# Nanobody substitutions against a Bacteroidota/Chlorobiota nucleotidyltransferase

The target was a nucleotidyltransferase from the Bacteroidota/Chlorobiota group, possibly a single domain of it.

Target sequence: MDKKYALNIAKRFSAEIKNIISAENVILFGSYAKGNYHKWSDIDIAIIVKNSNFDYFDIYKKLGAITLKLDTRIEPIIMDRTKDYSGFIESIKKEGIVIRS

Starting nanobody, numbered sequentially: QVQLVESGGGLVQAGGSLTLSCVASGRTFSFNAMGWFRQAPGKEREFVAAIRLVDGRTNYADSVKGRFTISRDDAKNTVYLQMNSLKPEETAVYYCAAGGYPRFKETGEGADYWGQGTQVTVSS

Computed backbone of the complex, before any changes:
């Protein structure tokens, strides 16, 4: 329920996804990274990938199984680093906590 | 580039049903939710329904709750909108959209990708 818990969950999530997706970076962002979270805040985790030759629906289904196991407040988003619309990836890199680089 | 392609629009009598489909294709998606918006002539685009890709959790506009159902087919990269008990007021162009949850809601905030739209006409 606090930042330390969210960081621990993000680390466990990062470890669990190794067999599902080849992430370049895993970054905790959003309210838990900024410190302005509340009890019901999502645990926002960015999964930065170098390429996207995978089935998005299948990958999110597999990620969902992991969130059910760990914490259903986890909100993963897969981002291709070659597509940074609205500067979202740059914002996450500035304000987030890198879990895996 | 992501492409969202809607289908299933058409003409239906009031009280009738219609199913919309949206197929997502392309290399990669920087989004974690998909959904539907609609725009009637002379009105602002409004949120209809959304589904989280990670766990299938759904959200609906109050005006369609209980009558519309959003769902997905994981094997086909497709999201569906089942519309029952349609009213003439629901005549609009329906757009498939994709974006970041939880900002994927009422006014199109958080939606980064849009389909071309499919016309739904509900006759009296």
């Amino acid at each position: 329920m606090d930042k330390k818990y969210a960081l621990n969950i993000a680390k466990r999530f990062s470890a669990e996804i190794k067999n599902i997706i080849s992430a370049e970076n895993v970054i905790l962002f959003g309210s838990y990274a900024k410190g302005n979270y509340h009890k019901w805040s999502d645990i926002d985790i960015a999964i930065i990938v170098k390429n996207s030759n995978f089935d998005y629906f299948d990958i999110y289904k597999k990620l969902g199984a992991i969130t059910l196991k760990l914490d259903t407040r986890i909100e993963p988003i897969i981002m291709d680093r070659t597509k940074d619309y609205s500067g979202f990836i740059e914002s996450i890199k500035k304000e987030g906590i890198v879990i895996r680089s | 580039q992501v492409q969202l392609v809607e289908s299933g629009g058409g003409l239906v009598q009031a009280g009738g049903s219609l199913t919309l489909s949206c197929v997502a294709s392309g290399r990669t998606f920087s989004f974690n939710a998909m959904g539907w918006f609609r725009q009637a002539p002379g009105k602002e685009r409004e949120f209809v329904a959304a589904i989280r890709l990670v766990d299938g959790r759904t959200n609906y506009a109050d005006s369609v709750k209980g009558r519309f159902t959003i769902s997905r087919d994981d094997a086909k990269n497709t999201v569906y909108l089942q519309m029952n008990s349609l009213k003439p007021e629901e005549t609009a162009v329906y757009y498939c959209a994709a974006g970041g949850y939880p900002r994927f809601k009422e006014t199109g905030e958080g939606a980064d990708y849009w389909g071309q739209g499919t016309q739904v006409t509900v006759s009296s």

All structures here were computed, so every effect on binding is a prediction rather than a measurement.

## Round 1: V54W and Y101L

Binder V54, in CDR2, touched target L63 and P76, while binder Y101, in CDR3, lay against target E75. Together, V54W and Y101L were classed as strongly affinity-enhancing in the prediction, and the pair became the current lead.

W54 spread across target Y60, G64, E75 and P76 and hydrogen-bonded to the I74 backbone, whereas L101 only grazed target E75 and I77. Binder R103 gained contact with target F88, though binder N32 lost its hydrogen bond to E75. The broad indole plausibly covered this patch better than valine, but neither substitution was tested alone.

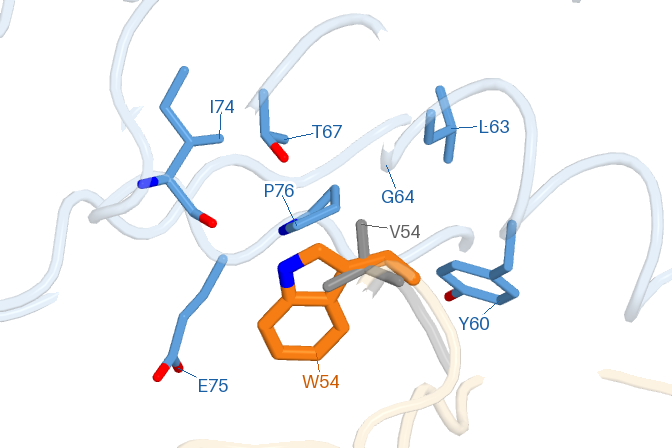
V54W beside target Y60, G64, I74, E75 and P76, with the old side chain gray, the new one orange and target residues blue. Here and below, any dashes link polar atoms that lie close in one sampled model; the description keeps to bonds found in a majority of the models.

## Round 2: N32D and R103H

Binder N32, in CDR1, rested on target Y60 and I77 and hydrogen-bonded to the P76 backbone. Binder R103, in CDR3, touched target F88. With N32D and R103H, modelled binding dropped sharply, and the lead stood.

The variant had no reliable placement on the target. Aspartate lacks asparagine's hydrogen-bond donor and would bring negative charge near target E75, but either substitution could have been responsible.

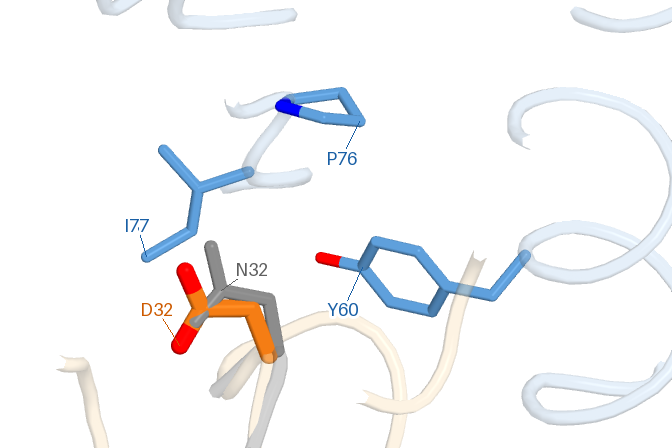
N32D overlaid on the earlier pose, with target Y60, P76 and I77.

## Round 3: R103Q

R103Q alone replaced the binder arginine lying against target F88. Its predicted effect, relative to the current lead, was to reduce binding greatly, and it was discarded.

The complex could not be modelled with confidence. Glutamine is shorter and uncharged, so arginine's reach or charge may have mattered.

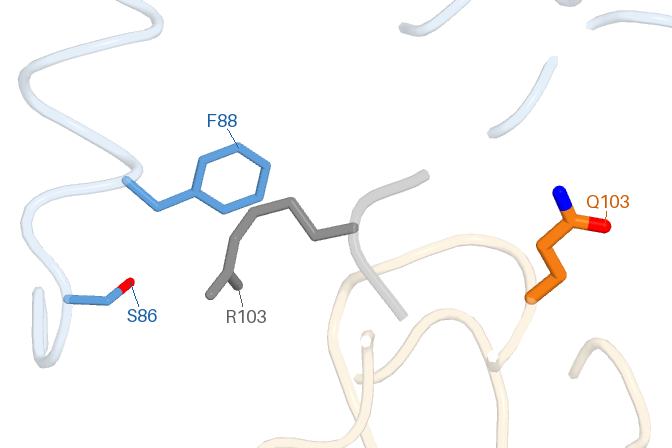
R103Q overlaid on the earlier pose, with target S86 and F88.

## Round 4: F29G

In the current lead, binder F29 of CDR1 leaned on target D80 and K83. F29G was predicted to be affinity-enhancing and was carried forward.

G29 made a backbone hydrogen bond to target Y56, while binder P102 and R103 lost their packing against target F29 and F88, respectively. Glycine allows backbone shapes that other residues resist, which may have let CDR1 settle more comfortably.

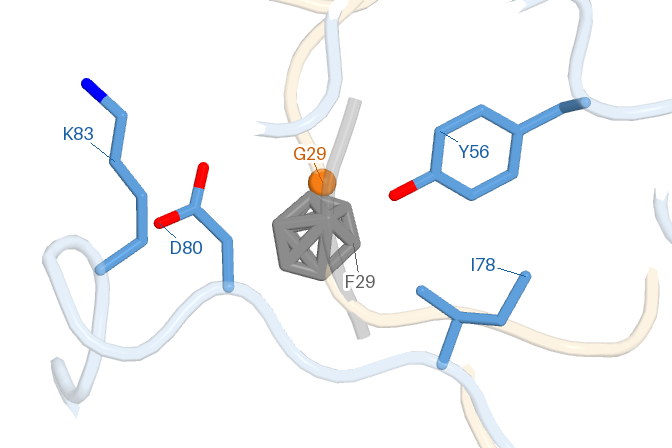
F29G with target Y56, I78, D80 and K83.

## Round 5: L53Q

Binder L53, in CDR2, sat against F57 and Y60 on a target helix. When L53Q was tried, computed binding fell steeply, so leucine stayed.

No dependable pose emerged. A polar amide was probably a poor replacement for a hydrocarbon side chain against these aromatic rings.

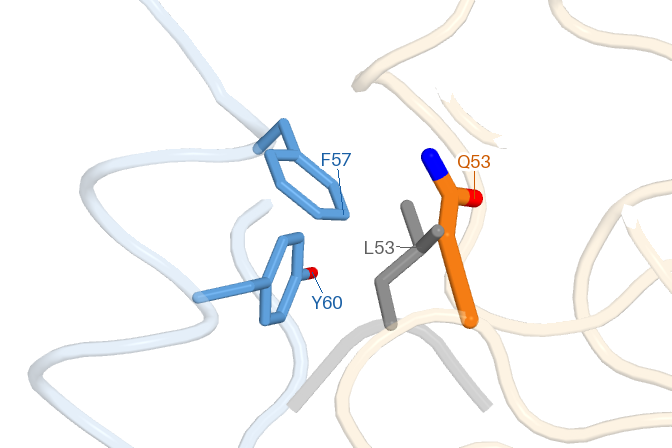
L53Q with target F57 and Y60.

## Round 6: G29E

Binder G29 met target Y56 through a backbone hydrogen bond. G29E was expected to weaken binding greatly relative to the current lead and was dropped.

The variant's position on the target was uncertain. Glutamate added bulk and charge while restricting the backbone, and any of these could have unsettled the loop.

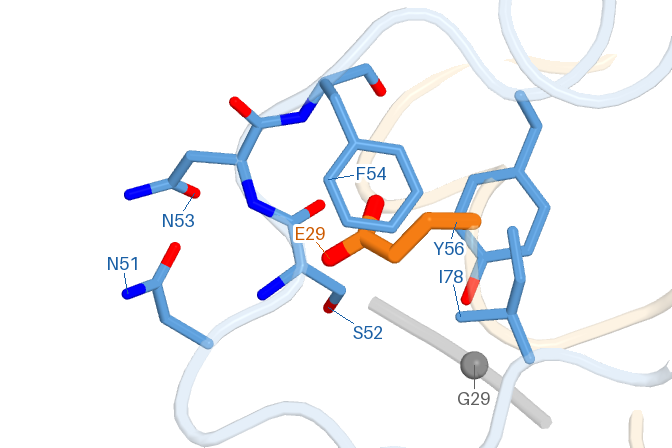
G29E overlaid on the earlier pose, with target S52, N53, F54 and Y56.

## Round 7: G29S and N32P

Binder G29 hydrogen-bonded to target Y56, and binder N32 engaged target Y60, I77 and the P76 backbone. The prediction classed G29S with N32P as strongly affinity-reducing, and neither was kept.

No trustworthy complex was found. Proline would remove the side-chain hydrogen bond and stiffen CDR1, while serine would give up glycine's freedom. Their effects could not be separated.

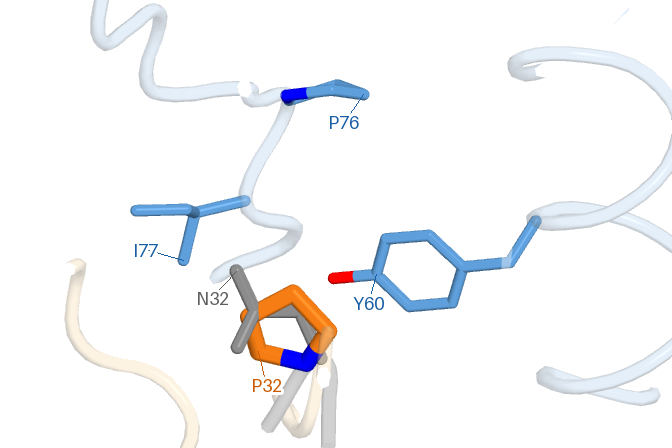
N32P with target Y60, P76 and I77.

## Round 8: R103F

By this point, binder R103 only brushed target F88. With R103F, modelled binding dropped a long way, leaving the lead unchanged.

As with glutamine, the nanobody could not be placed reliably. So faint a contact did not explain this sensitivity. Arginine may have supported the shape of CDR3 or offered a useful charge near the target's acidic residues.

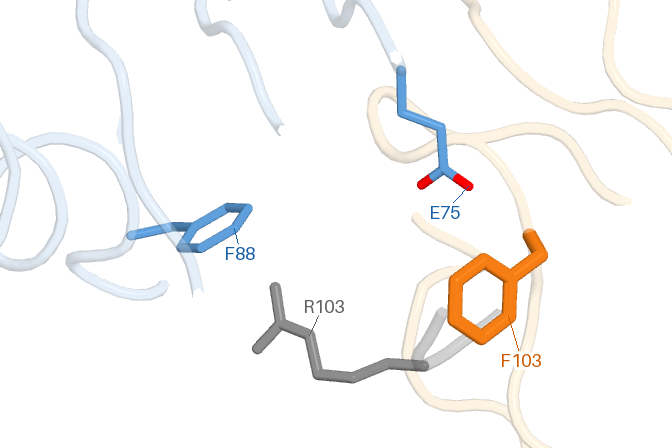
R103F overlaid on the earlier pose, with target E75 and F88.

## Round 9: S30K and F31Y

In CDR1, binder S30 touched target M79 and hydrogen-bonded to the D80 backbone. Binder F31 lay on target Y56 and made a backbone hydrogen bond to Y60. The predicted effect of S30K with F31Y was a large reduction in binding, and both were set aside.

The binding geometry was left unresolved. Lysine may have been too long to reproduce serine's close hydrogen bond, though the tyrosine could also have contributed.

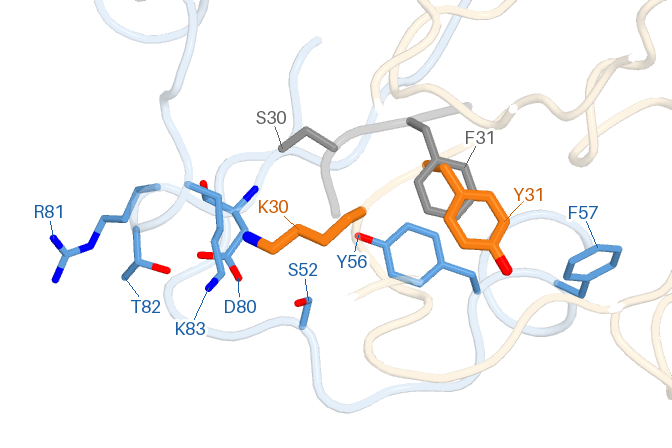
S30K and F31Y overlaid on the earlier pose, with target Y56, F57, D80 and K83.

## Round 10: T28H and L53Y

Binder T28, in CDR1, skimmed target S52, Y56, D80 and K83, while binder L53 rested on target F57 and Y60. T28H with L53Y was computed to be strongly affinity-reducing and was not adopted.

H28 remained a marginal contact, and Y53 still touched both rings, but binder framework residue V79 lost contact with target F57. The larger tyrosine may have disturbed the fit around F57, although histidine's share was unknown.

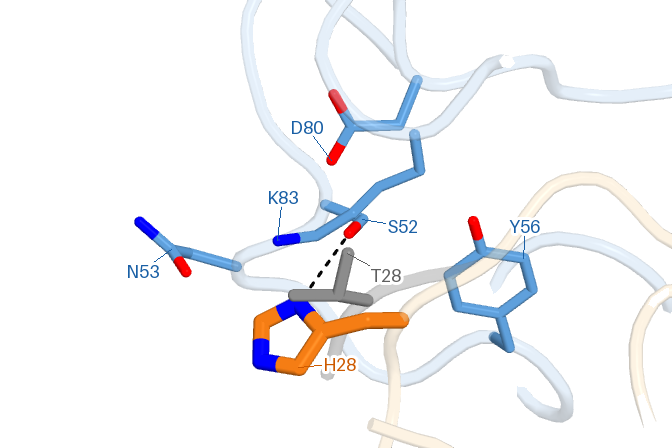
T28H with target S52, N53, Y56, D80 and K83.

## Round 11: L53W

L53W put a larger ring system in place of the binder leucine facing target F57 and Y60. Binding fell sharply in the model, and the current lead was retained.

No convincing pose was obtained. Taken with the glutamine and tyrosine variants, this suggested that the site needed a nonpolar side chain of moderate size.

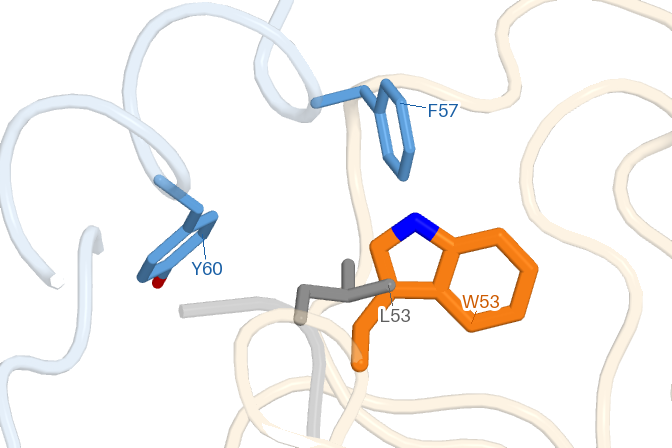
L53W with target F57 and Y60.

## Round 12: W54L

Binder W54 covered target Y60, G64, E75 and P76. Relative to the current lead, W54L was predicted to reduce binding, so tryptophan remained.

L54 touched target L63, G64, T67 and P76 but no longer reached Y60 or E75. Binder G29 gained a backbone hydrogen bond to target S52, which apparently did not compensate. The indole's breadth seemed to matter more than hydrophobicity alone.

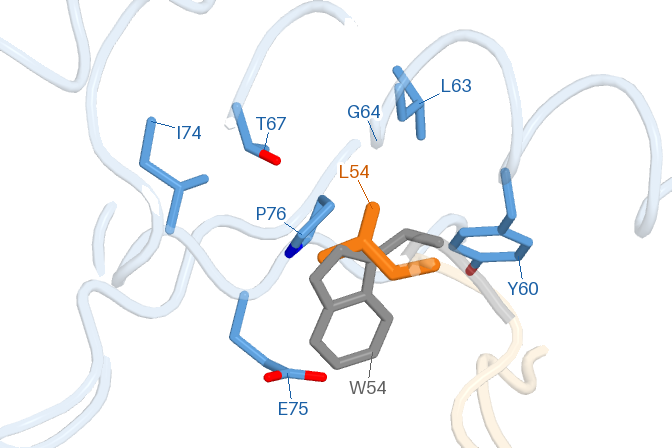
W54L with target Y60, L63, G64, T67, E75 and P76.

## Round 13: G29I and W54Y

Binder G29 supplied a backbone hydrogen bond to target Y56, and binder W54 spanned target Y60, G64, E75 and P76. G29I with W54Y was classed as strongly affinity-reducing by prediction and went no further.

The model gave no secure arrangement. Branched isoleucine could have constrained CDR1, and tyrosine offered less surface than tryptophan, but neither was isolated.

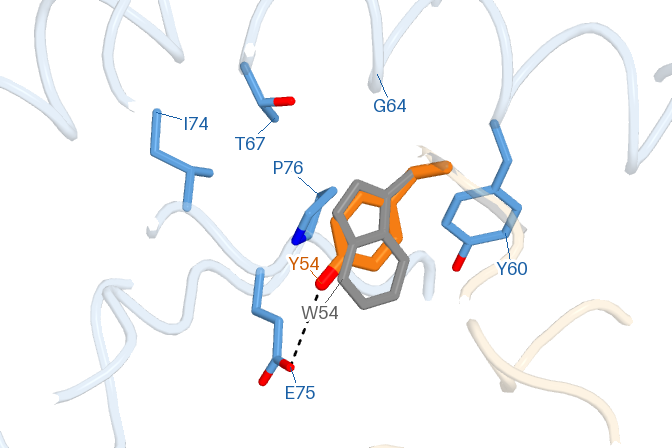
W54Y with target Y60, G64, E75 and P76.

## Round 14: T28N

Binder T28 made only glancing contact with target S52, Y56, D80 and K83. With T28N, modelled binding rose, and this variant became the current lead.

N28 made a backbone hydrogen bond to target S52 and settled against D80 and K83. In CDR3, binder R103 regained target F88 and binder Y113 met target Y85. Unbranched, polar asparagine probably suited both the loop's shape and its charged neighbours.

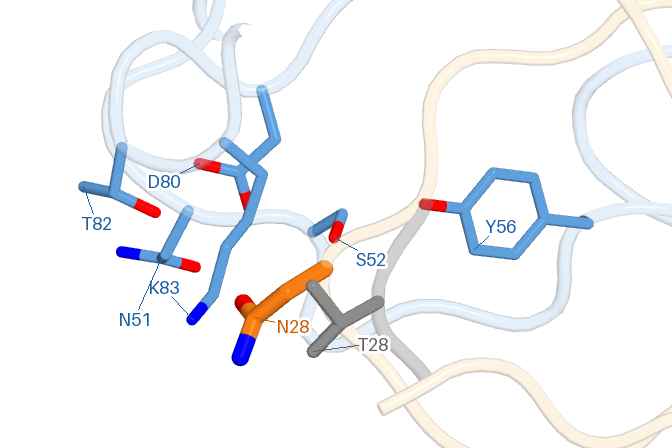
T28N with target S52, Y56, D80 and K83.

## Round 15: R52L

Binder R52, in CDR2, formed a salt bridge with target E75. R52L did essentially nothing to predicted binding and was not carried forward.

L52 had no persistent contact with the target. However, binder K105 formed salt bridges with target D42 and E75, and binder L101 replaced R103 against target F88. This CDR3 rearrangement may have offset the loss.

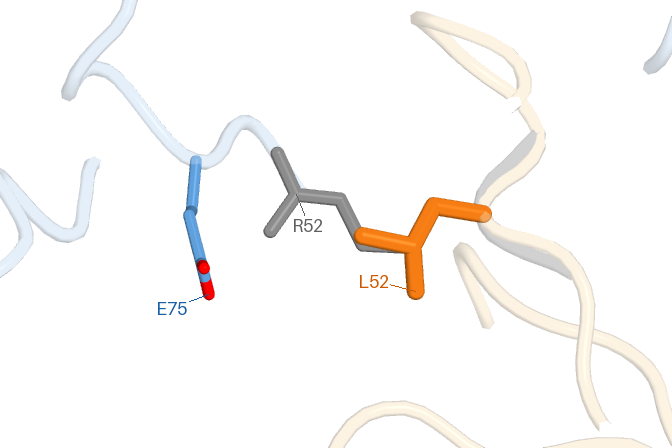
R52L with target E75.

## Round 16: S30Y and F31Y

Binder S30 contacted target M79 and hydrogen-bonded to the D80 backbone, while binder F31 engaged target Y56 and Y60. S30Y with F31Y was predicted to be affinity-reducing, and the lead stood.

Y31 preserved phenylalanine's contacts. Y30 lay against target I77, M79 and Y85 but lacked the D80 hydrogen bond, and binder Y113 lost target Y85. The contacts pointed to position 30, although F31Y was never tested alone.

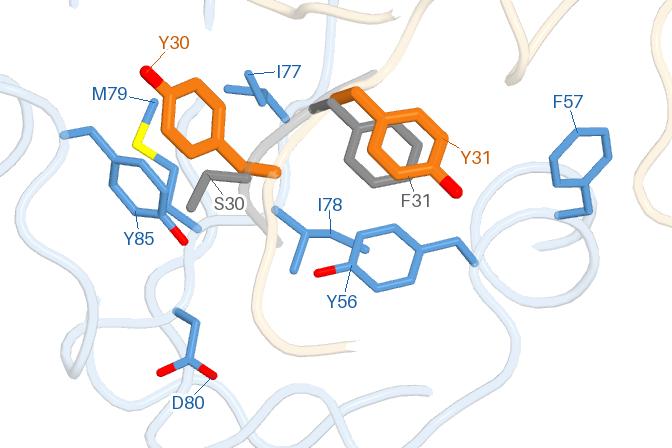
S30Y and F31Y with target Y56, I77, M79, D80 and Y85.

## Round 17: G29H

In the current lead, binder G29 made backbone hydrogen bonds to target S52 and Y56. When G29H was tried, computed binding dropped, and glycine was kept.

H29 retained the Y56 bond and rested against that ring, but the S52 bond disappeared, as did binder R27's contact with target N53. Like the other variants here, it suggested that backbone freedom was worth more than an added side chain.

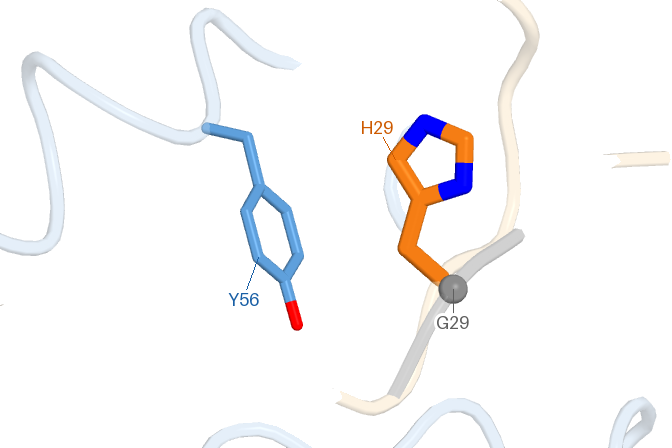
G29H with target Y56.

## The resulting design

The best design overall came from round 14 and carried T28N, F29G, V54W and Y101L. It was predicted to bind far better than the starting nanobody, with a confidently modelled interface.

Final sequence: QVQLVESGGGLVQAGGSLTLSCVASGRNGSFNAMGWFRQAPGKEREFVAAIRLWDGRTNYADSVKGRFTISRDDAKNTVYLQMNSLKPEETAVYYCAAGGLPRFKETGEGADYWGQGTQVTVSS

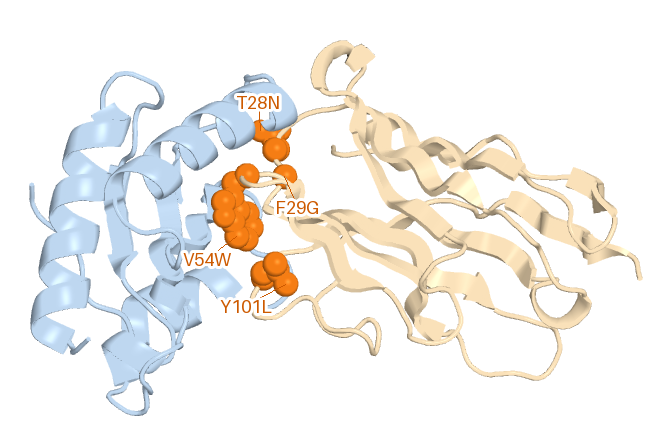
The whole final complex, with the target pale blue, the binder pale orange and side chains that differ from the start as orange spheres.

## What the target wants from a binder

The predictions favored close backbone contact between CDR1 and target S52, Y56 and Y60, with asparagine at binder position 28 and glycine at 29. Binder S30 and N32 offered compact polar side chains to the target backbone at D80 and P76, and binder F31 covered target Y56. These last three were changed only in pairs, so their individual requirements remained less certain.

The target helix bearing F57, Y60 and G64 favored nonpolar partners of particular sizes: leucine at binder position 53 and the broad tryptophan at 54. Binder M34, D74, N77 and V79 also surrounded target F57 but were not varied. In CDR3, arginine was preferred at 103, for reasons its contacts left unclear, and the separate value of L101 was unknown. The salt bridge from binder R52 to target E75 appeared replaceable, with binder K105 taking over.

The predictions argued against adding a side chain at binder position 29, making 53 polar or bulky, shrinking 54, or replacing R103 with glutamine or an aromatic residue.